# A nanobody against a hydrogenase maturation protease

The surface covered by this nanobody lay on a hydrogenase maturation protease from Methanomicrobiales. It combined a largely helical stretch, rich in polar and charged side chains, with a neighbouring loop and a few hydrophobic residues. All structures and binding effects here were computed, not measured, and may be mistaken.

Target: MKMLLGIGNTLRRDDGAGNYIAHRMKETDWTAVDCGTVPENFTSVVRRNHPALLVFVDASRMGLSPGEFRRVGKEEIEDVSIGTHSLPLSHLIDFLADAAEEILFIGIEPEIVADGEGLSESVVEGAERLIEMLKKERVFDIEQLSLTRR

Starting nanobody: QVQLVESGGGLVQAGGSLRLSCAASGNISNLYLAGWYRQTPGSQRELVATILAKNGRFAGNTNYVDSVKGRFTISGDNAKNTVYLQMSSLKPEDTAVYYCNLKFQDPDYDINPQYWGQGTQVTVSS

A model of the two together, with the target as the first chain:
Amino acid sequence: MKMLLGIGNTLRRDDGAGNYIAHRMKETDWTAVDCGTVPENFTSVVRRNHPALLVFVDASRMGLSPGEFRRVGKEEIEDVSIGTHSLPLSHLIDFLADAAEEILFIGIEPEIVADGEGLSESVVEGAERLIEMLKKERVFDIEQLSLTRR
Amino acid sequence: QVQLVESGGGLVQAGGSLRLSCAASGNISNLYLAGWYRQTPGSQRELVATILAKNGRFAGNTNYVDSVKGRFTISGDNAKNTVYLQMSSLKPEDTAVYYCNLKFQDPDYDINPQYWGQGTQVTVSS
Repeated sequence: MKMLLGIGNTLRRDDGAGNYIAHRMKETDWTAVDCGTVPENFTSVVRRNHPALLVFVDASRMGLSPGEFRRVGKEEIEDVSIGTHSLPLSHLIDFLADAAEEILFIGIEPEIVADGEGLSESVVEGAERLIEMLKKERVFDIEQLSLTRR
Repeated sequence: QVQLVESGGGLVQAGGSLRLSCAASGNISNLYLAGWYRQTPGSQRELVATILAKNGRFAGNTNYVDSVKGRFTISGDNAKNTVYLQMSSLKPEDTAVYYCNLKFQDPDYDINPQYWGQGTQVTVSS
């Protein structure tokens, strides 16, 4: 069983990318949840479903071209995060470690994060490419983000 | 059914300290996240601090918004089912209504149940 949690704010342009992907994935064999900005409120549904694969998707500032997406290691999620959550996603993933067999976070690079609805064209195109990879179960073919720290 | 009673707010001069308390009644065995939030008129309620719980006991990681790190401390007293916010080095910008929030895991719900306190006013004068 495959579960996706889309994270974002649809009132902040490309910060709605996770919400968009979650809605598109509801038409697939994935169990997809639009978490809005509060993924910490959905731990019960994750535990009840006991997914073999749990994927988080959120807009992330990774220094990439808009619409690009990467798998992000748990230790780097906060480095690329947009905004503040009641529970850091790395802590939420640790809390859910016994609720899923595999947990992944996928960041997608925004073009514009500002008041307003609707994704930029570049982010829509990137989101649709990600959706196709998820539908074909090619999630492990997604490139891992590599961050250089000094 | 869980009920929350907040206390400890008030008027304080800048640089002062206050301790907010949130006493929970009822069964909190499924509690997983407790926190303090604050709100000023015309703004959305914002995070201040959270603490993880496991099996209804406060022993998890803490998290703070950057503006309060080093000044505020969230803690819990498992014997009293009470969450505290110790506020030190208070600034006028900390003036707000402070709300306690408890989030529970419940297998009967898709969205975790949560409960809010009534709010307690904190006013920091120059």

Numbering runs sequentially along each chain, not by an antibody scheme. Every edit was made in the nanobody, and each mutant was built from and compared with the current lead, initially the starting design.

## CDR3 along the target helix

The first mutant combined D106T and I111S. Asp106 had hydrogen-bonded through its backbone to target Ser44, and Ile111 had rested against target Phe42. Predicted affinity fell sharply, and no reliable binding pose emerged. Serine may have offered Phe42 too little hydrophobic surface, but either edit could have been responsible.

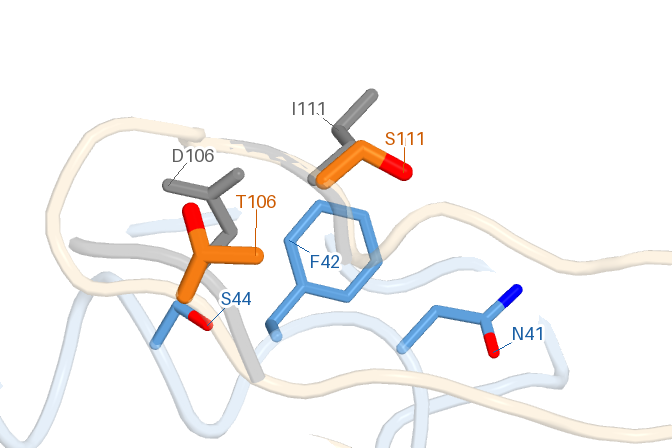
D106T and I111S near target Asn41, Phe42 and Ser44, with old side chains in gray, new ones in orange and target residues in blue. The close-ups each come from a single predicted structure, whose polar contacts are dashed; the text follows the consensus of the predictions, so the two can differ.

P107W and N112L came next. Pro107's backbone had bonded to target Arg48, while Asn112 had made hydrogen bonds with target Glu40, Asn41, Thr43 and Ser44. This mutant was predicted to bind far worse and had no dependable pose. Leucine cannot make asparagine's side-chain bonds, a plausible cause, though the bulky tryptophan may have contributed.

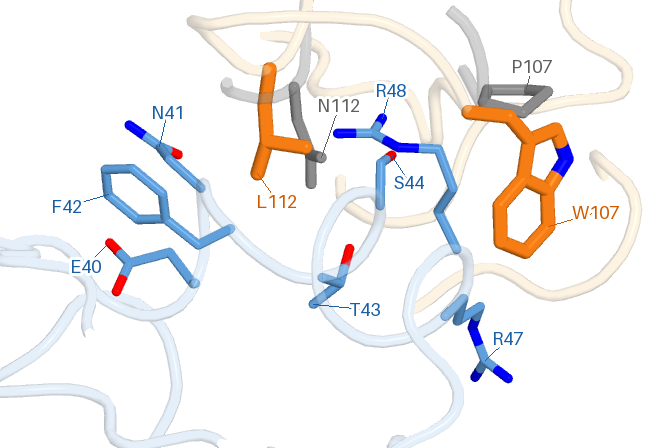
P107W and N112L, overlaid on the earlier design's pose, near target residues Glu40 to Ser44, Arg47 and Arg48.

## CDR1 beside target Phe95

Y32F removed the hydroxyl from Tyr32, which had hydrogen-bonded to the backbone of target Glu40 and touched target Thr43 and Phe95. Predicted affinity rose, and this mutant became the current lead. Phe32 lay against all three residues, and nanobody Lys103 now formed a salt bridge with Glu40. Burying a hydroxyl costs it its bonds to water, so the tyrosine's hydrogen bond may not have repaid that cost.

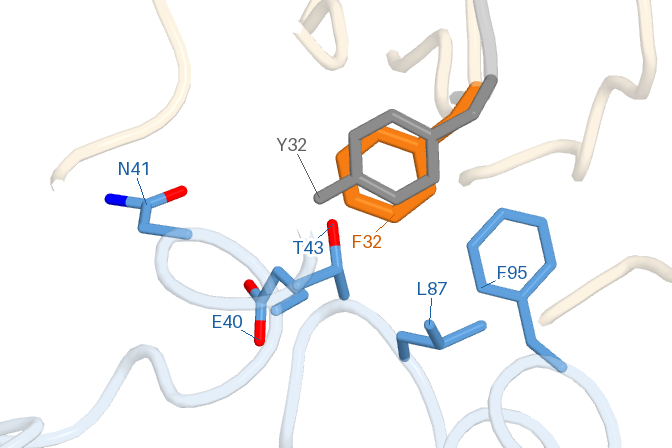
Y32F among target Glu40, Asn41, Thr43, Leu87 and Phe95.

## CDR3 from target Glu40 to Arg48

D106Y put an aromatic ring on the residue whose backbone bonded to target Ser44. The mutant was predicted to bind worse. That bond survived, the ring found no partner, and nanobody Phe32 lost touch with target Thr43. These small shifts did not clearly explain the drop.

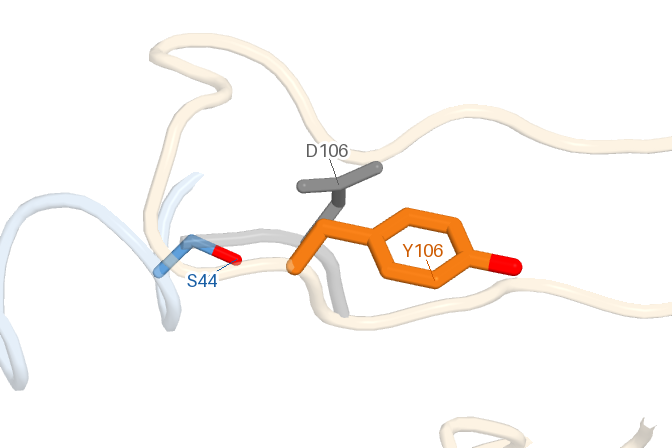
D106Y beside target Ser44.

Q105D was paired with I111L. Gln105 had hydrogen-bonded to target Thr43 and Arg47 and leaned on target Phe95, while Ile111 had contacted target Phe42. Predicted affinity held about steady, so the current lead stayed. Asp105 kept those partners and formed a salt bridge with Arg47, and Leu111 still met Phe42. Nanobody Lys103 lost its salt bridge to target Glu40, so gains and losses may have cancelled.

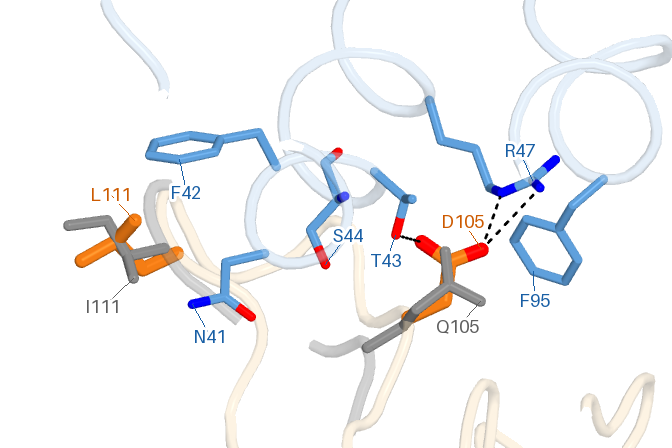
Q105D and I111L with target Asn41, Phe42, Thr43, Ser44, Arg47 and Phe95.

N112E changed only Asn112, the hydrogen-bonding partner of target Glu40, Asn41, Thr43 and Ser44. A steep fall in predicted affinity followed, with no credible pose. Asparagine's amide both donates and accepts hydrogen bonds. Glutamate's side chain is longer, only accepts, and would bring negative charge near Glu40, so it probably could not fit this network.

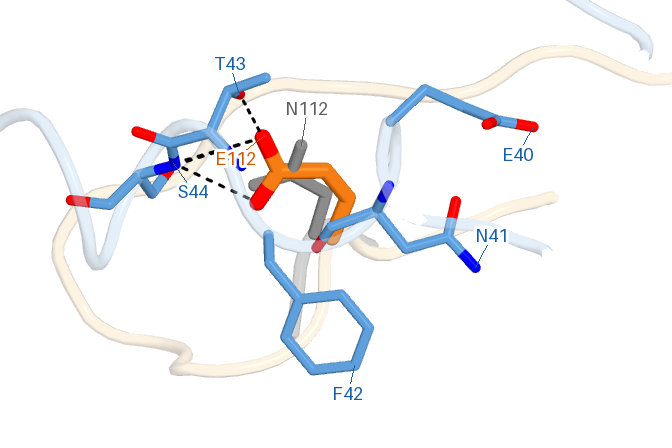
N112E beside target residues Glu40 to Ser44.

P107T replaced the proline whose backbone bonded to target Arg48. Predicted binding was essentially unchanged, and the edit was not kept. Thr107 preserved the bond and added contact with Arg48, while nanobody Leu33 slipped off target Leu87. The proline ring seemed dispensable, as fits a contact made through the backbone.

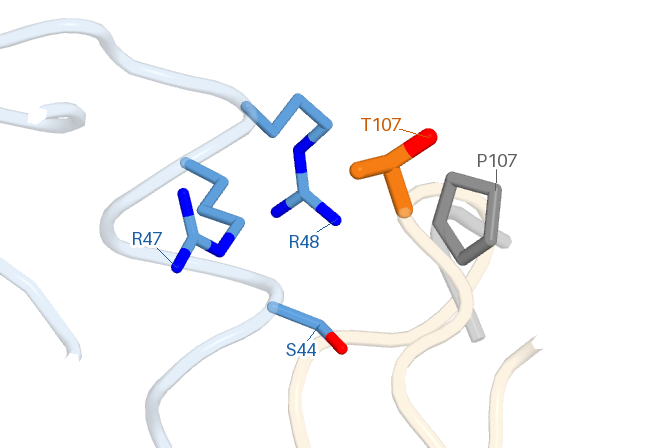
P107T near target Ser44, Arg47 and Arg48.

Another mutant joined F32I to N112R. Phe32 had sat against target Glu40, Thr43 and Phe95, and Asn112 had held its polar network. It was predicted to bind much worse, and its placement was uncertain. Arginine was probably too long for the asparagine's site, though the loss of the aromatic ring could also have mattered.

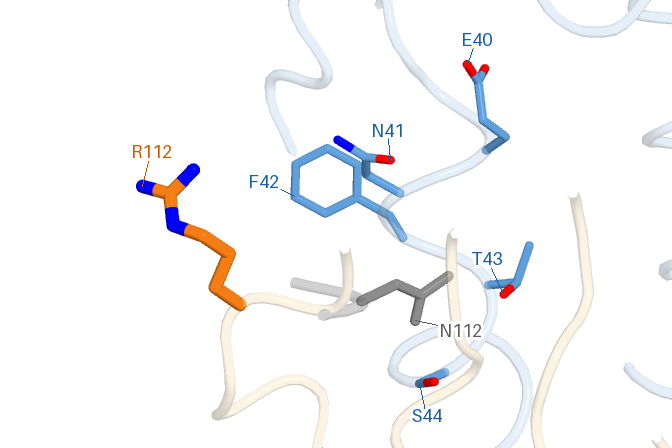
N112R, overlaid on the earlier design's pose, beside target residues Glu40 to Ser44.

D110L removed the charge of Asp110, which had formed a salt bridge with target Arg48. Predicted affinity fell. Leu110 touched target Val45 instead, and that hydrophobic contact apparently did not make up for the lost ion pair.

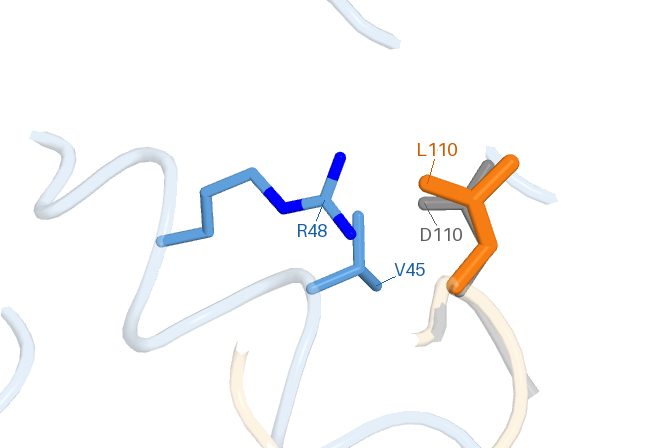
D110L with target Val45 and Arg48.

Q105L exchanged Gln105, hydrogen-bonded to target Thr43 and Arg47 and touching Phe95, for a hydrophobic residue of similar size. The mutant was predicted to bind far worse. Leu105 still reached all three but could bond to none. Covering polar groups without giving them a partner is costly, which would explain why aspartate had been tolerated here and leucine was not.

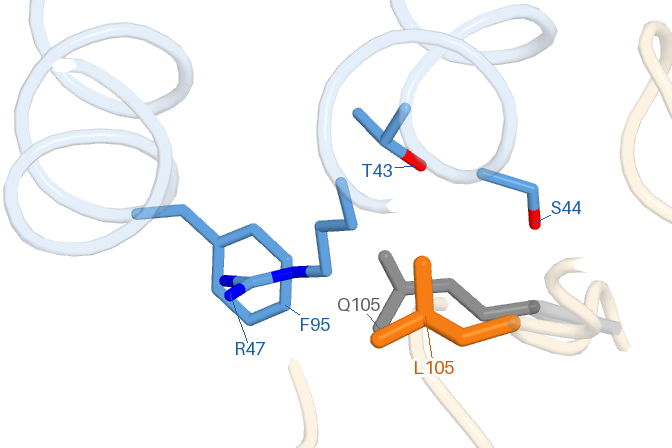
Q105L among target Thr43, Ser44, Arg47 and Phe95.

Y109N and N112S were tested together. Tyr109's backbone had bonded to target Arg48, and Asn112 had linked target Glu40, Asn41, Thr43 and Ser44. Predicted affinity dropped heavily. Asn109 only grazed Ser44 and Arg48, and Ser112 held on to Asn41 alone. Serine was probably too short to span the network, but both positions lost bonds, so the blame could not be divided.

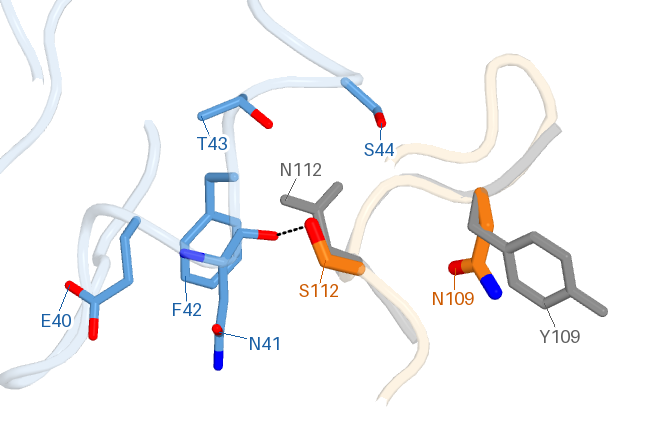
Y109N and N112S, shown with target residues Glu40 to Ser44.

## CDR3 around target Phe42 and Arg48

D110W with I111T altered both the salt bridge to target Arg48 and the contact with target Phe42. This mutant was predicted to bind worse. Trp110 settled against Phe42 and target Val45, while Thr111 merely brushed Asn41 and Phe42. As with D110L, added hydrophobic contact seemed not to replace the charge, although the smaller threonine may have shared the cost.

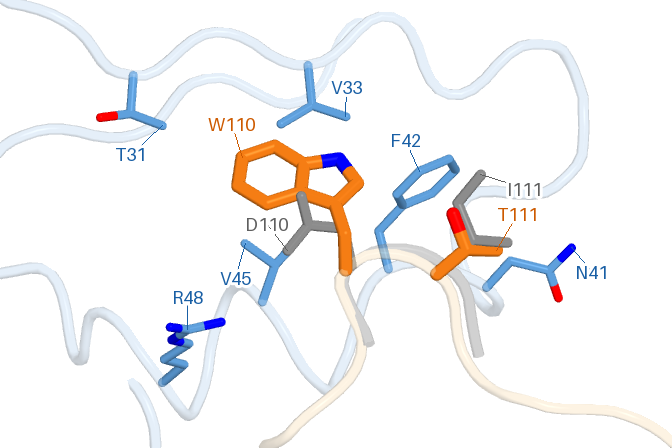
D110W and I111T near target Asn41, Phe42, Val45 and Arg48.

I111P placed proline where Ile111 had met target Phe42. The fall in predicted affinity was large. Pro111 still touched Phe42, and target Asn41 too, so lost contact was not the explanation. Proline restricts the backbone and may have strained the loop just before nanobody Asn112.

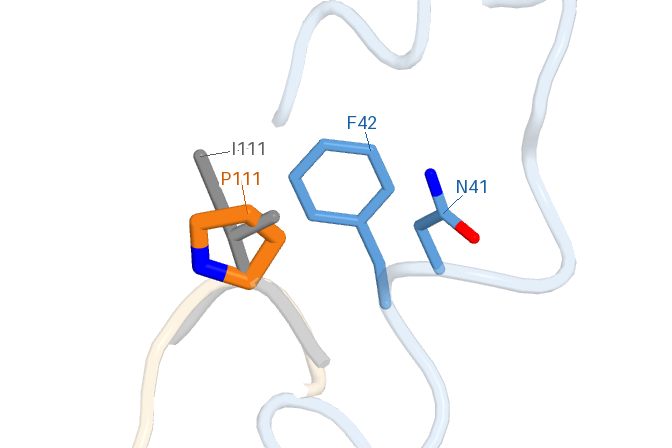
I111P beside target Asn41 and Phe42.

## CDR1 and CDR3 near target Thr43, Arg47 and Arg48

F32W enlarged the ring that lay against target Glu40, Thr43 and Phe95. The mutant was predicted to bind much worse, and no trustworthy pose was found. The space probably suited a single ring but was too tight for tryptophan.

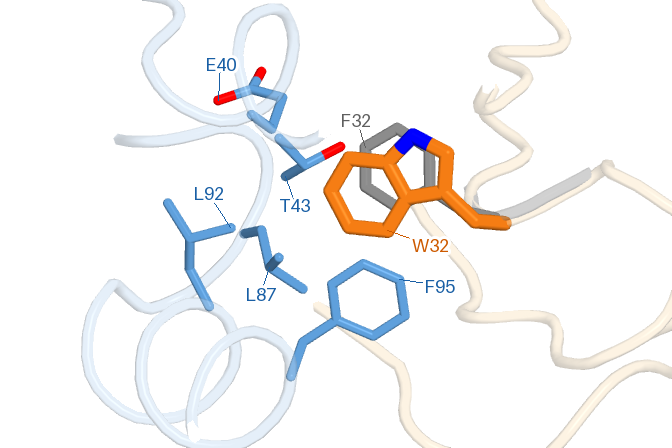
F32W among target Glu40, Thr43, Leu87, Leu92 and Phe95.

D108N neutralised Asp108, which had only skimmed target Arg48. Predicted affinity hardly moved, and the current lead was retained. Asn108 was just as peripheral, suggesting that an acid near an arginine adds little unless the two actually pair.

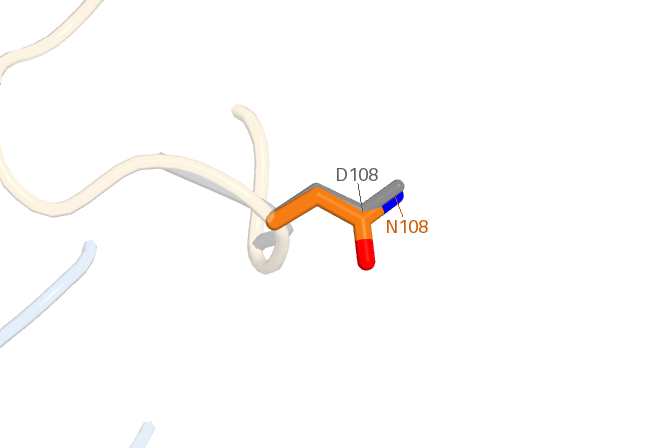
D108N, with no target residue close enough to be drawn.

Q105E was combined with P107L. Gln105 had bonded to target Thr43 and Arg47 beside Phe95, and Pro107's backbone to target Arg48. Predicted affinity rose, and both edits entered the current lead. Glu105 kept the Thr43 bond and Phe95 contact while forming a salt bridge with Arg47. Leu107 kept the backbone bond and added contact with target Ser44. Glutamate plausibly supplied charge at glutamine's reach, but neither edit was tested alone.

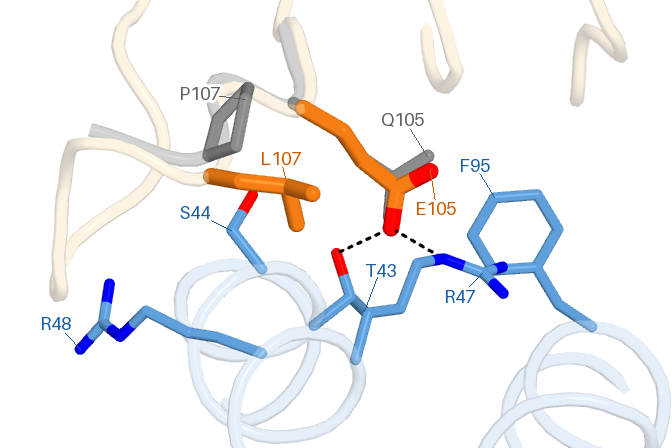
Q105E and P107L with target Thr43, Ser44, Arg47, Arg48 and Phe95.

## CDR2 and CDR1 near target Phe95 and the Ser86 loop

A53K lengthened Ala53, which had made only glancing contact with target Phe95. The mutant was predicted to bind better and became the current lead. Lys53 itself remained marginal, but neighbouring Leu52 now reached Phe95. The benefit may have come from a shift in CDR2, since the lysine's own contacts did not explain it.

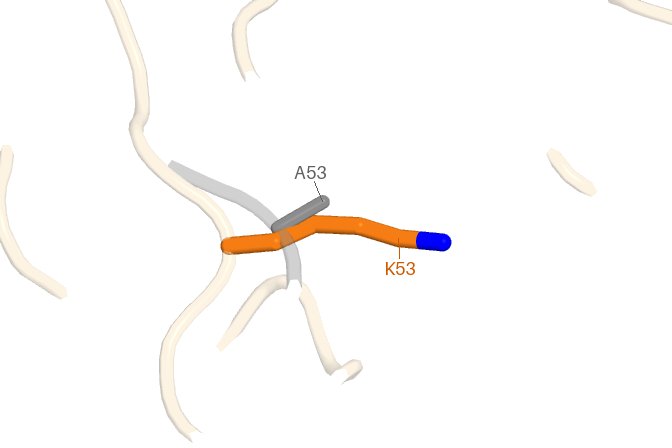
A53K, with no target residue near enough to be drawn.

L33D was paired with T50F. Leu33 had rested on target Glu40 and Leu87, and Thr50 had hydrogen-bonded to the backbone of target Ser86. Predicted affinity fell steeply. Asp33 made no lasting contact, and Phe50 met target Leu87 and Pro88 without the hydrogen bond. Nanobody Asn63 lost its bonds to the backbone of target His85 and Ser86, and Leu52 left Phe95. The ring may have displaced the loop, or the acid been repelled by Glu40, or both.

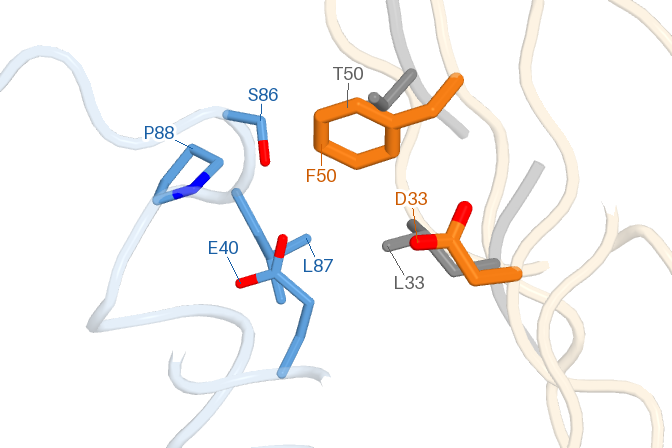
L33D and T50F near target Glu40, Ser86, Leu87 and Pro88.

## What this target wants from a binder

The best design overall carried Y32F, A53K, Q105E and P107L. It had a confidently modelled interface and was predicted to bind far better than the start.

Final nanobody: QVQLVESGGGLVQAGGSLRLSCAASGNISNLFLAGWYRQTPGSQRELVATILKKNGRFAGNTNYVDSVKGRFTISGDNAKNTVYLQMSSLKPEDTAVYYCNLKFEDLDYDINPQYWGQGTQVTVSS

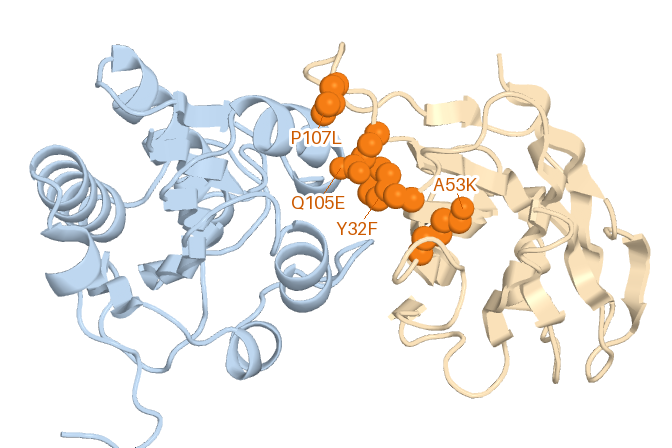
The whole final complex, with the target in pale blue, the nanobody in pale orange and side chains that differ from the start as orange spheres.

The predictions favored a CDR3 that matched the target helix's polar groups. That meant asparagine at 112, where every mutant with a replacement fared far worse, a polar or acidic residue at 105 facing target Thr43 and Arg47, and aspartate at 110 facing target Arg48. Nanobody positions 107 and 108 were more forgiving.

They favored hydrophobic side chains of the right size elsewhere: phenylalanine at 32 against target Phe95, and isoleucine or leucine at 111 against target Phe42. Lysine at 53 helped, perhaps indirectly. They also supported keeping nanobody Leu33 by target Leu87, and Thr50 and Asn63 bonded to the Ser86 loop, though these were not tested singly.

The changes to avoid, by these predictions, were tryptophan at 32, tyrosine at 106, proline at 111, and trading a side-chain hydrogen bond or salt bridge in CDR3 for hydrophobic contact.